Designing a minibinder against Pseudomonas HrpV

Target, HrpV: MNEVIIRSTDQQDFMTHVGEGRASAWQWAPGIELVFREEGVGWGIALNIQRSAQRPNLFSDTLKRRFEDIESFDGYYICLDGQHTFVIWHALPDELRSSDTLEQILTQVLELAGLKH

Starting binder and first baseline: SSERVKELLRKHFGGIPTMRELIDNVDSLSEEDRELVIEMLRFQLEAAEAIYRKAKRRGASPAILRKLEEIIEDLKELLRAFQ

Backbone model:
């Protein structure tokens, strides 16, 4: 089913849409996008990094960060899809959408991928 | 079995939408998709083993070591299933 995904222009705009339970996407940089939407297992947020935006060793470095602190990064899923998009995903049920919790999840997703903000 | 493989894949990758579809169709994967899964599992296992060795050298708690061992065992079981 094709869902209308609202294009968010900055972090605050994205967080507002998430808080309202509205599917939204925020282009963090060229080829790097944060997407909030309902999936088959519930609502979640994905960081998607297209192949052209992937720096060398992205996958291995991200996995090492994930395993080096498995308690802090519990619940983060990391893969490559069939289009060679690098994906970090975390569930985002209603109770995790408060401004402080959401900001922490956004920070952790970017930190796992080695992206500074 | 196929159900055990699906269970383990869902445990480690099942939150990601594109992986969920792949997992649901694990018995009919194209050669390309099968190779992708094997490669992802090898990356995961290599990273987990590297961090496990580092954790052992540094005297990490038994609880942390057991979690890493469980992850490593699951990944090895998955790789054996895809050989």
């Amino acid at each position: 089913m094709n869902e209308v995904i609202i294009r968010s222009t900055d972090q605050q705009d994205f967080m507002t849409h998430v808080g309202e339970g509205r599917a939204s996407a925020w282009q963090w940089a060229p080829g790097i996008e944060l997407v909030f939407r309902e999936e088959g297992v519930g609502w979640g947020i994905a960081l998607n990094i297209q192949r052209s935006a992937q720096r060398p060793n992205l996958f291995s470095d991200t996995l090492k960060r994930r395993f080096e602190d498995i308690e802090s990064f519990d619940g983060y899923y990391i893969c490559l899809d069939g289009q060679h998009t690098f994906v970090i995903w975390h569930a985002l049920p209603d109770e995790l959408r408060s401004s402080d919790t959401l900001e922490q999840i956004l920070t952790q997703v970017l930190e796992l991928a080695g992206l500074k903000h | 079995s196929s159900e055990r493989v699906k269970e383990l894949l869902r445990k480690h990758f099942g939150g990601i939408p594109t992986m969920r579809e792949l997992i649901d169709n694990v018995d009919s994967l194209s050669e390309e998709d099968r190779e992708l899964v094997i490669e992802m599992l090898r990356f995961q296992l290599e990273a987990a083993e590297a961090i496990y060795r580092k954790a052992k050298r540094r005297g990490a708690s038994p609880a942390i070591l057991r979690k890493l061992e469980e992850i490593i065992e699951d990944l090895k079981e998955l790789l054996r299933a895809f050989q």

Every structure and binding outcome described here comes from computation, not from experiment.

1. What does T18N + M19E do in the binder's second helix? Result: The design scores level with the baseline, which stays. Binder position 18 only grazes target D81 with either side chain. Binder M19 rests against target C79, while the glutamate merely brushes C79 and L80, suggesting that the methionine contact is not essential.

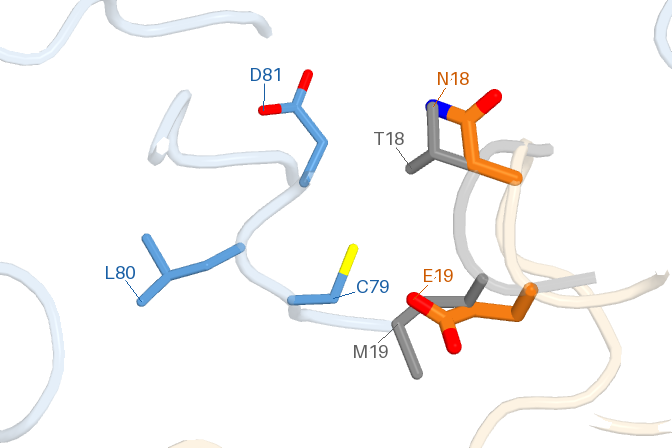
T18N + M19E near target C79, L80 and D81, with old side chains in gray, new ones in orange and target residues in blue. In every panel, a dashed line is a polar contact in that particular model; the text counts only contacts that most of the models share.

2. How does K11I + G15F, in the first helix and the following loop, fare? Result: It is predicted to diminish binding sharply. Both original residues skim target Y77, and binder G15 also skims target W89. The mutant cannot be placed reliably on HrpV, so no new contacts are available to explain the loss.

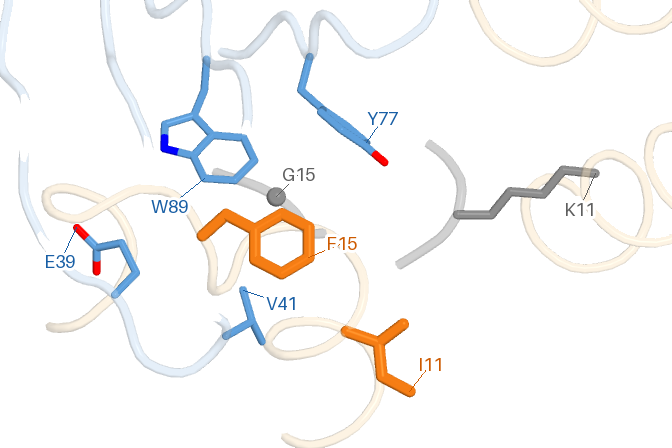
G15F + K11I with target E39, V41, Y77 and W89.

3. What happens when A47E adds a charge to the third helix? Result: The design scores far below the baseline. The alanine sits against target L63 and F67. Glutamate meets L63 and K64 instead, and the salt bridge from binder K67 to target E71 disappears. A larger, charged side chain probably fits this hydrophobic spot poorly.

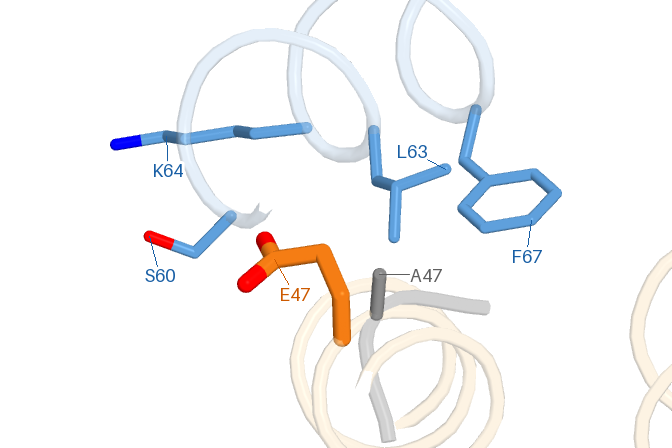
A47E with target S60, L63, K64 and F67.

4. What about A48V, one position along? Result: This mutation is predicted to diminish binding. Valine contacts target F67 just as alanine does, but binder A47 loses its own contact with that ring. The extra bulk may disturb close packing, at a cost that a new salt bridge from binder R58 to target E68 does not repay.

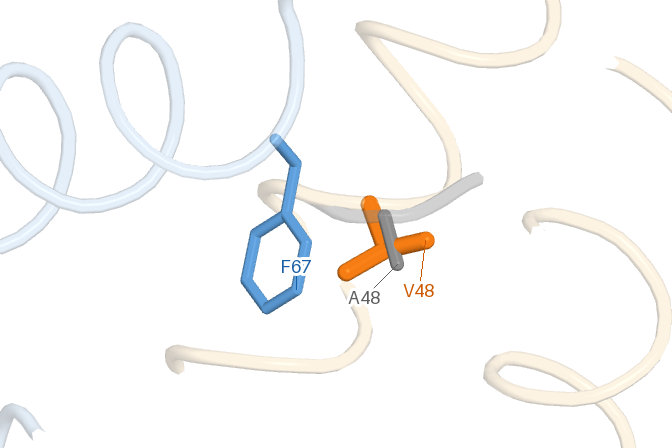
A48V beside target F67.

5. How does the third helix respond to M40L + I51R? Result: Predicted binding is greatly diminished. In the baseline, binder M40 lies against target F59 and C79, and binder I51 against target K64, F67 and E68. The mutant has no dependable bound arrangement, and the loss cannot be assigned to either mutation.

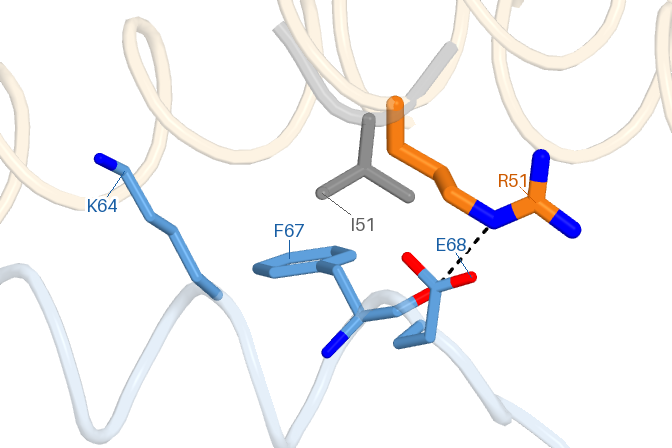
I51R with target K64, F67 and E68.

6. What comes of K11E + I71R? Result: The pair scores far below the baseline. Binder position 11 stays in marginal contact with target Y77. In the fourth helix, arginine keeps the isoleucine's contact with target F67 but brings a positive charge close to target R66. Repulsion is a plausible cause, though K11E may also contribute.

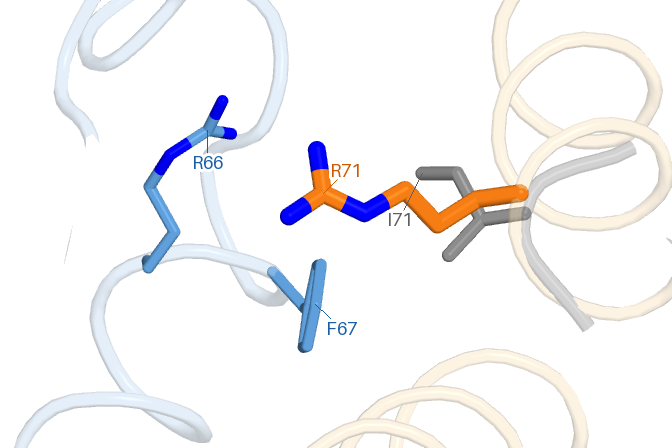
I71R beside target R66 and F67.

7. Does R20V + A48F change the picture? Result: It is predicted to diminish binding substantially. Binder R20, in the second helix, lightly touches target E39, G40 and V41, while binder A48 sits against target F67. Crowding by phenylalanine would agree with A48V, but with paired mutations and an uncertain placement, that remains a guess.

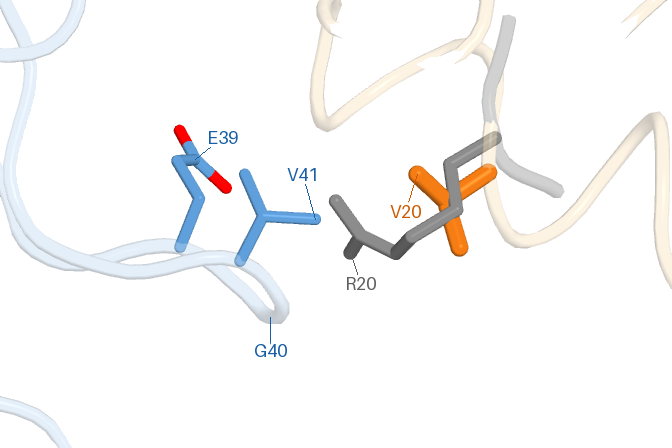
R20V near target E39, G40 and V41.

8. What does the uncharged A47M do? Result: It scores far below the baseline. Methionine keeps the alanine's contacts with target L63 and F67 and adds S60 and K64, while binder F43 gains target S60 and L63. However, binder I51 loses target K64, and binder K67 loses its salt bridge to target E71. Since glutamate also fares badly here, size is the likely shared problem.

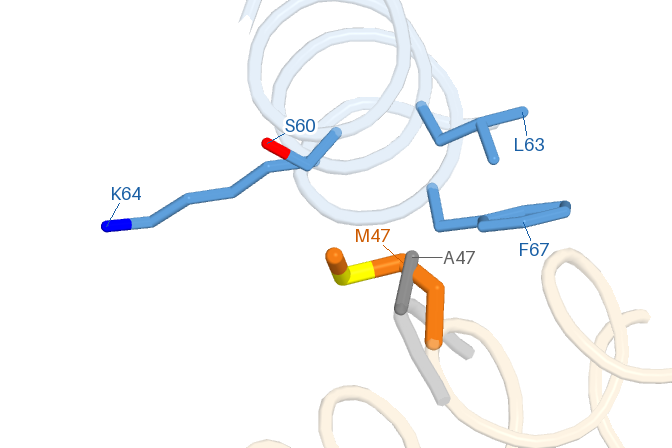
A47M with target S60, L63, K64 and F67.

9. What is the effect of K54Y, late in the third helix? Result: Predicted binding diminishes steeply. Binder K54 forms a salt bridge with target E68, which a neutral tyrosine cannot reproduce. That suggests the charge pair matters, although the mutant's position on HrpV is too uncertain to show what replaces it.

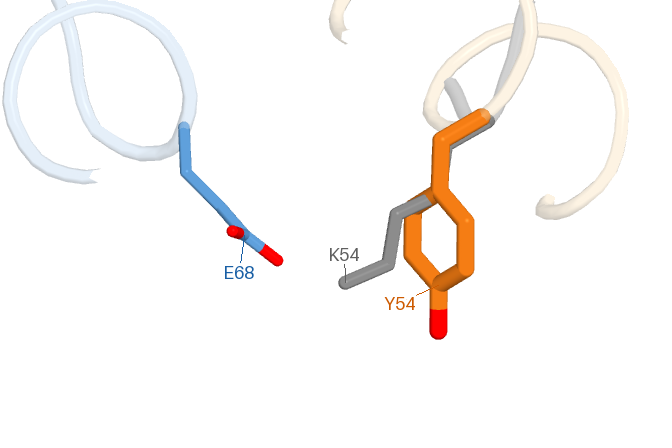
K54Y near target E68, with the variant overlaid on the earlier design's pose.

10. How does G15R + I16Y play out in the binder's loop? Result: The design scores far below the baseline. Arginine settles against target Y77 and W89, which glycine only skims. Tyrosine retains the isoleucine's contacts with target Y77, I78 and C79, adds W89 and hydrogen bonds to the I78 backbone. These richer contacts do not explain the drop.

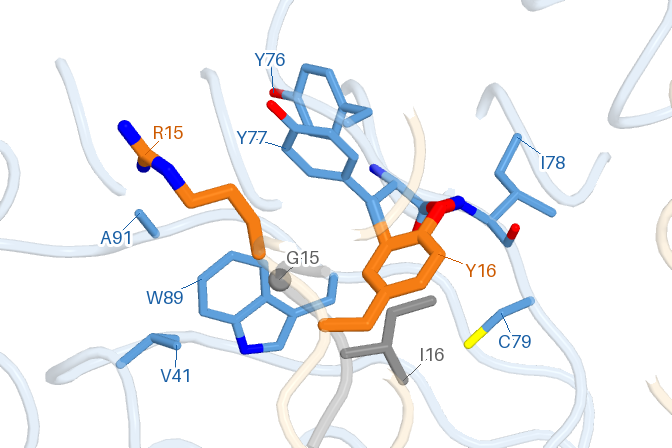
G15R + I16Y with target residues including Y77, I78, C79 and W89.

11. Where does R20M + I51W land? Result: It scores far below the baseline. Methionine turns a light touch on target V41 into real packing. Tryptophan keeps target F67 and E68 but loses K64, and the salt bridges from binder K54 and K67 to target E68 and E71 vanish. The large ring may push these surfaces apart, though its effect is not isolated.

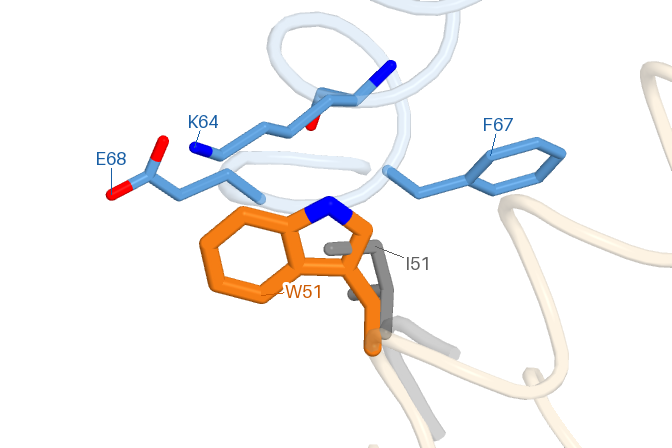
I51W with target K64, F67 and E68.

12. What if L36K + I51Q makes the third helix more polar? Result: The pair is predicted to diminish binding greatly. Binder L36 lies against target L80 and D81, whereas lysine moves to G82 and hydrogen bonds to its backbone. Glutamine holds target F67 and E68 but gives up K64. Lost hydrophobic packing at either site could be responsible.

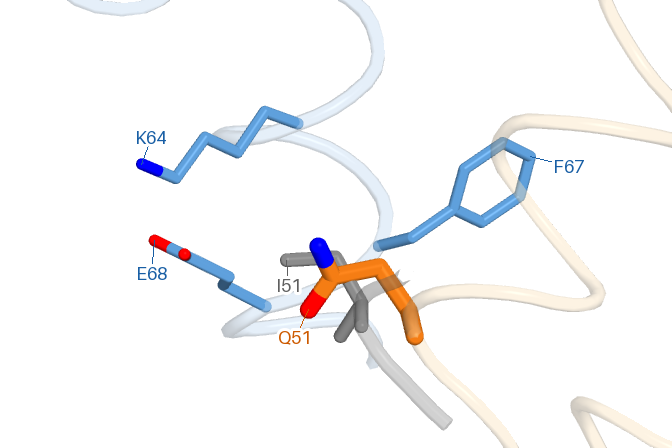
I51Q with target K64, F67 and E68.

13. How does A48V + L68F compare? Result: It scores far below the baseline. Both positions still contact target F67, and binder position 68, in the fourth helix, keeps target I70. Binder Q44 and I64 gain target F67 and E71 respectively, but binder A47 again loses F67. The drop is larger than for A48V alone, hinting that phenylalanine adds crowding.

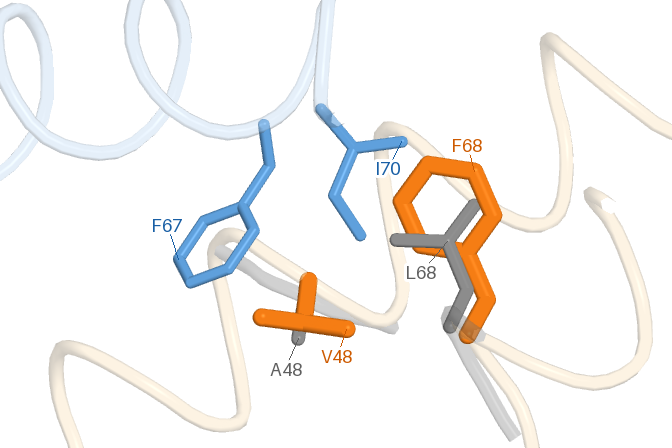
A48V + L68F beside target F67 and I70.

14. What does H12F + I51V bring? Result: It is predicted to boost binding greatly and becomes the baseline. The smaller valine preserves the isoleucine's contacts with target K64, F67 and E68, while binder position 12, in the first helix, still only grazes target Y77. In the binder's loop, the G15 backbone gains a hydrogen bond to target W89, and I16 trades target I78 for W89. The binder may be seating itself more comfortably, but neither mutation can take the credit alone.

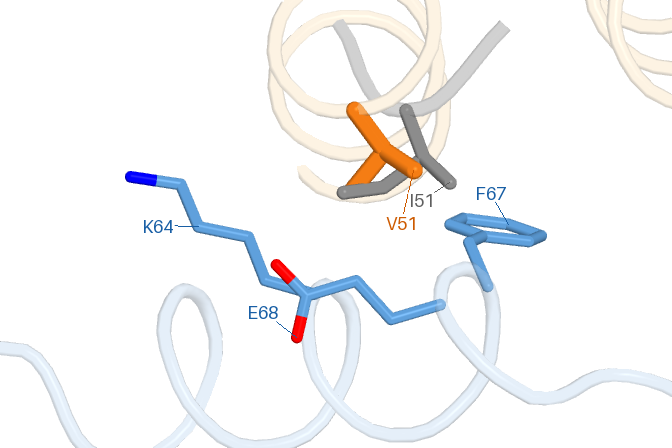
I51V with target K64, F67 and E68.

15. Does adding a hydroxyl with F43Y matter? Result: Predicted binding is essentially unchanged, and the baseline keeps F43. Either ring reaches from the third helix to target F59, so the aromatic contact seems indifferent to the addition.

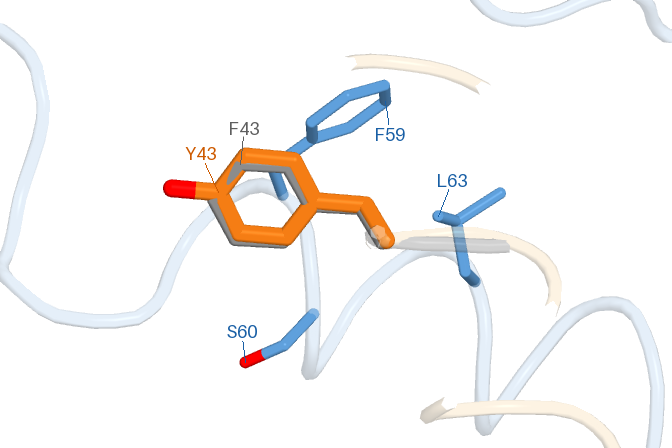
F43Y with target F59, S60 and L63.

16. What happens with V51H? Result: The design scores far below the baseline. Histidine keeps target F67 and E68 and hydrogen bonds to the F67 backbone, but loses K64. Binder I16 regains target I78, and binder K67 and L68 pick up target I70. Meanwhile, the loop's contacts with target W89 disappear, as does a hydrogen bond from binder E39 to target H84. A bulkier residue here appears to shift the wider interface.

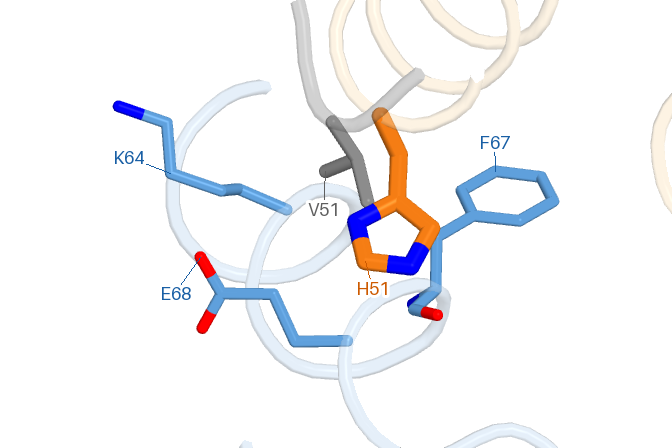
V51H with target K64, F67 and E68.

17. How does the shorter, polar side chain of M40N fare? Result: It scores above the baseline and is carried forward. Methionine lies against target F59, C79 and L80. Asparagine keeps F59 and C79 and hydrogen bonds to the L80 backbone, while binder Q44 regains a hydrogen bond to the backbone of target I78. Binder I16 recovers I78, and binder L36 swaps target L80 for G82. Amides suit the exposed backbone of a strand, which may outweigh the hydrogen bonds lost from binder G15 and E39.

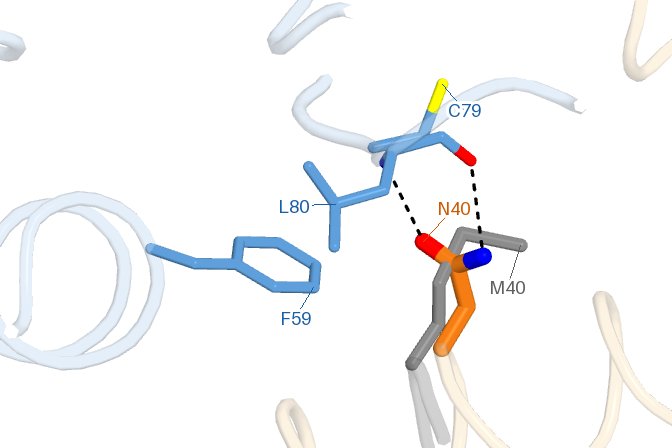
M40N with target F59, C79 and L80.

18. What follows from K11I + N40L? Result: The pair is predicted to diminish binding sharply. Leucine contacts target F59 and L80, but its side chain cannot make the asparagine's hydrogen bond. Binder position 11 loses its faint touch on target Y77, and binder F13, I16 and L36 lose target C79, I78 and D81 respectively. The missing hydrogen bond is a reasonable suspect, but K11I cannot be ruled out.

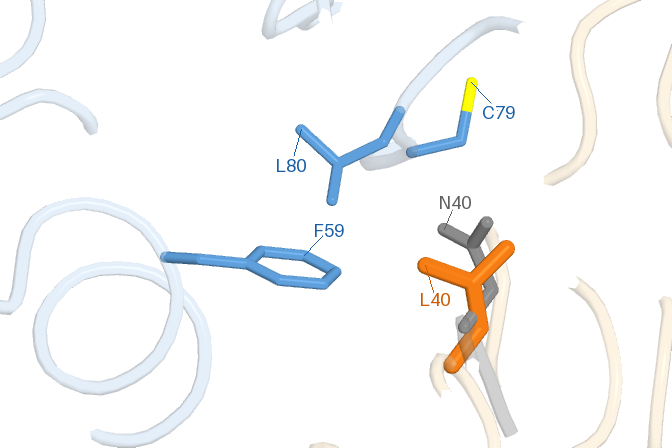
N40L with target F59, C79 and L80.

19. What does P17E do at the start of the second helix? Result: It scores about the same as the baseline, so proline stays. Both side chains rest against target E39. Glutamate puts like charges close together without an evident penalty, which the contacts do not explain.

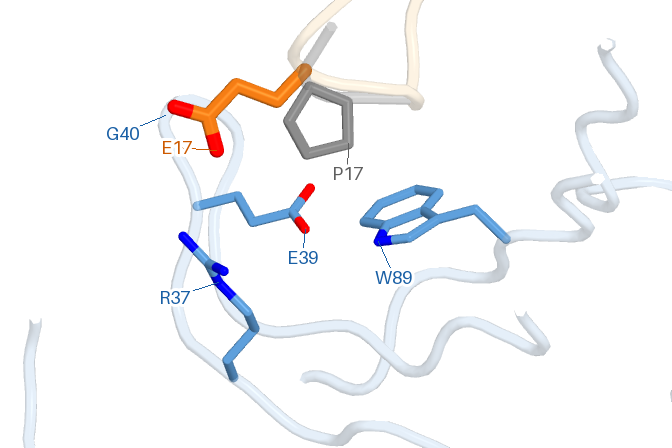
P17E with target R37, E39, G40 and W89.

The best design overall carries H12F + M40N + I51V and scores far above the starting binder, with a confidently predicted interface.

Final sequence: SSERVKELLRKFFGGIPTMRELIDNVDSLSEEDRELVIENLRFQLEAAEAVYRKAKRRGASPAILRKLEEIIEDLKELLRAFQ

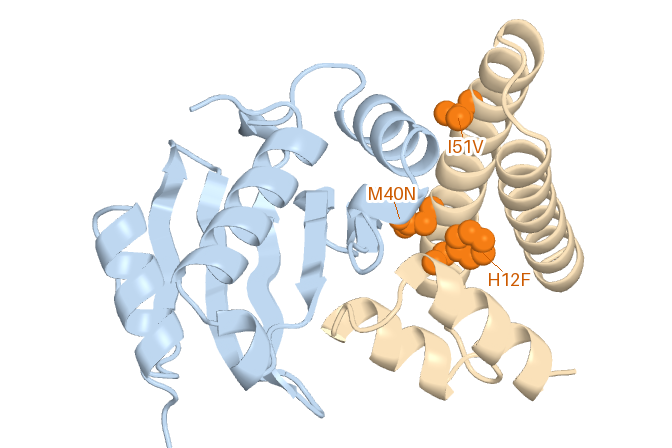
The final complex, with HrpV in pale blue, the binder in pale orange and the side chains that differ from the start as orange spheres.

What does HrpV want from a binder? Against its helical patch of L63, K64 and F67, the predictions favor small, nonpolar side chains: alanine at binder positions 47 and 48, and valine at 51, whose gain is seen together with H12F. Around them, they favor an aromatic ring at binder position 43 for target F59, and a positive charge at 54 for target E68. Hydrophobic binder L68 and I71 cover target I70 and F67.

Along the target strand from Y77 to D81, the predictions favor packing combined with hydrogen bonds to the backbone. The amides of binder N40 and Q44 engage target L80 and I78. Binder I16 spans the strand and target W89, with binder F13, M19 and L36 packing nearby.

The predictions disfavor extra bulk at binder positions 47, 48 and 51, and replacing the lysine at 54. Paired mutations also caution against leucine at binder position 40, a bulkier loop at 15 and 16, and a positive charge near target R66. Binder positions 17 to 19 look more forgiving. Overall, predicted binding seems to depend more on a close fit around target F67 than on the extra contacts that larger side chains can reach.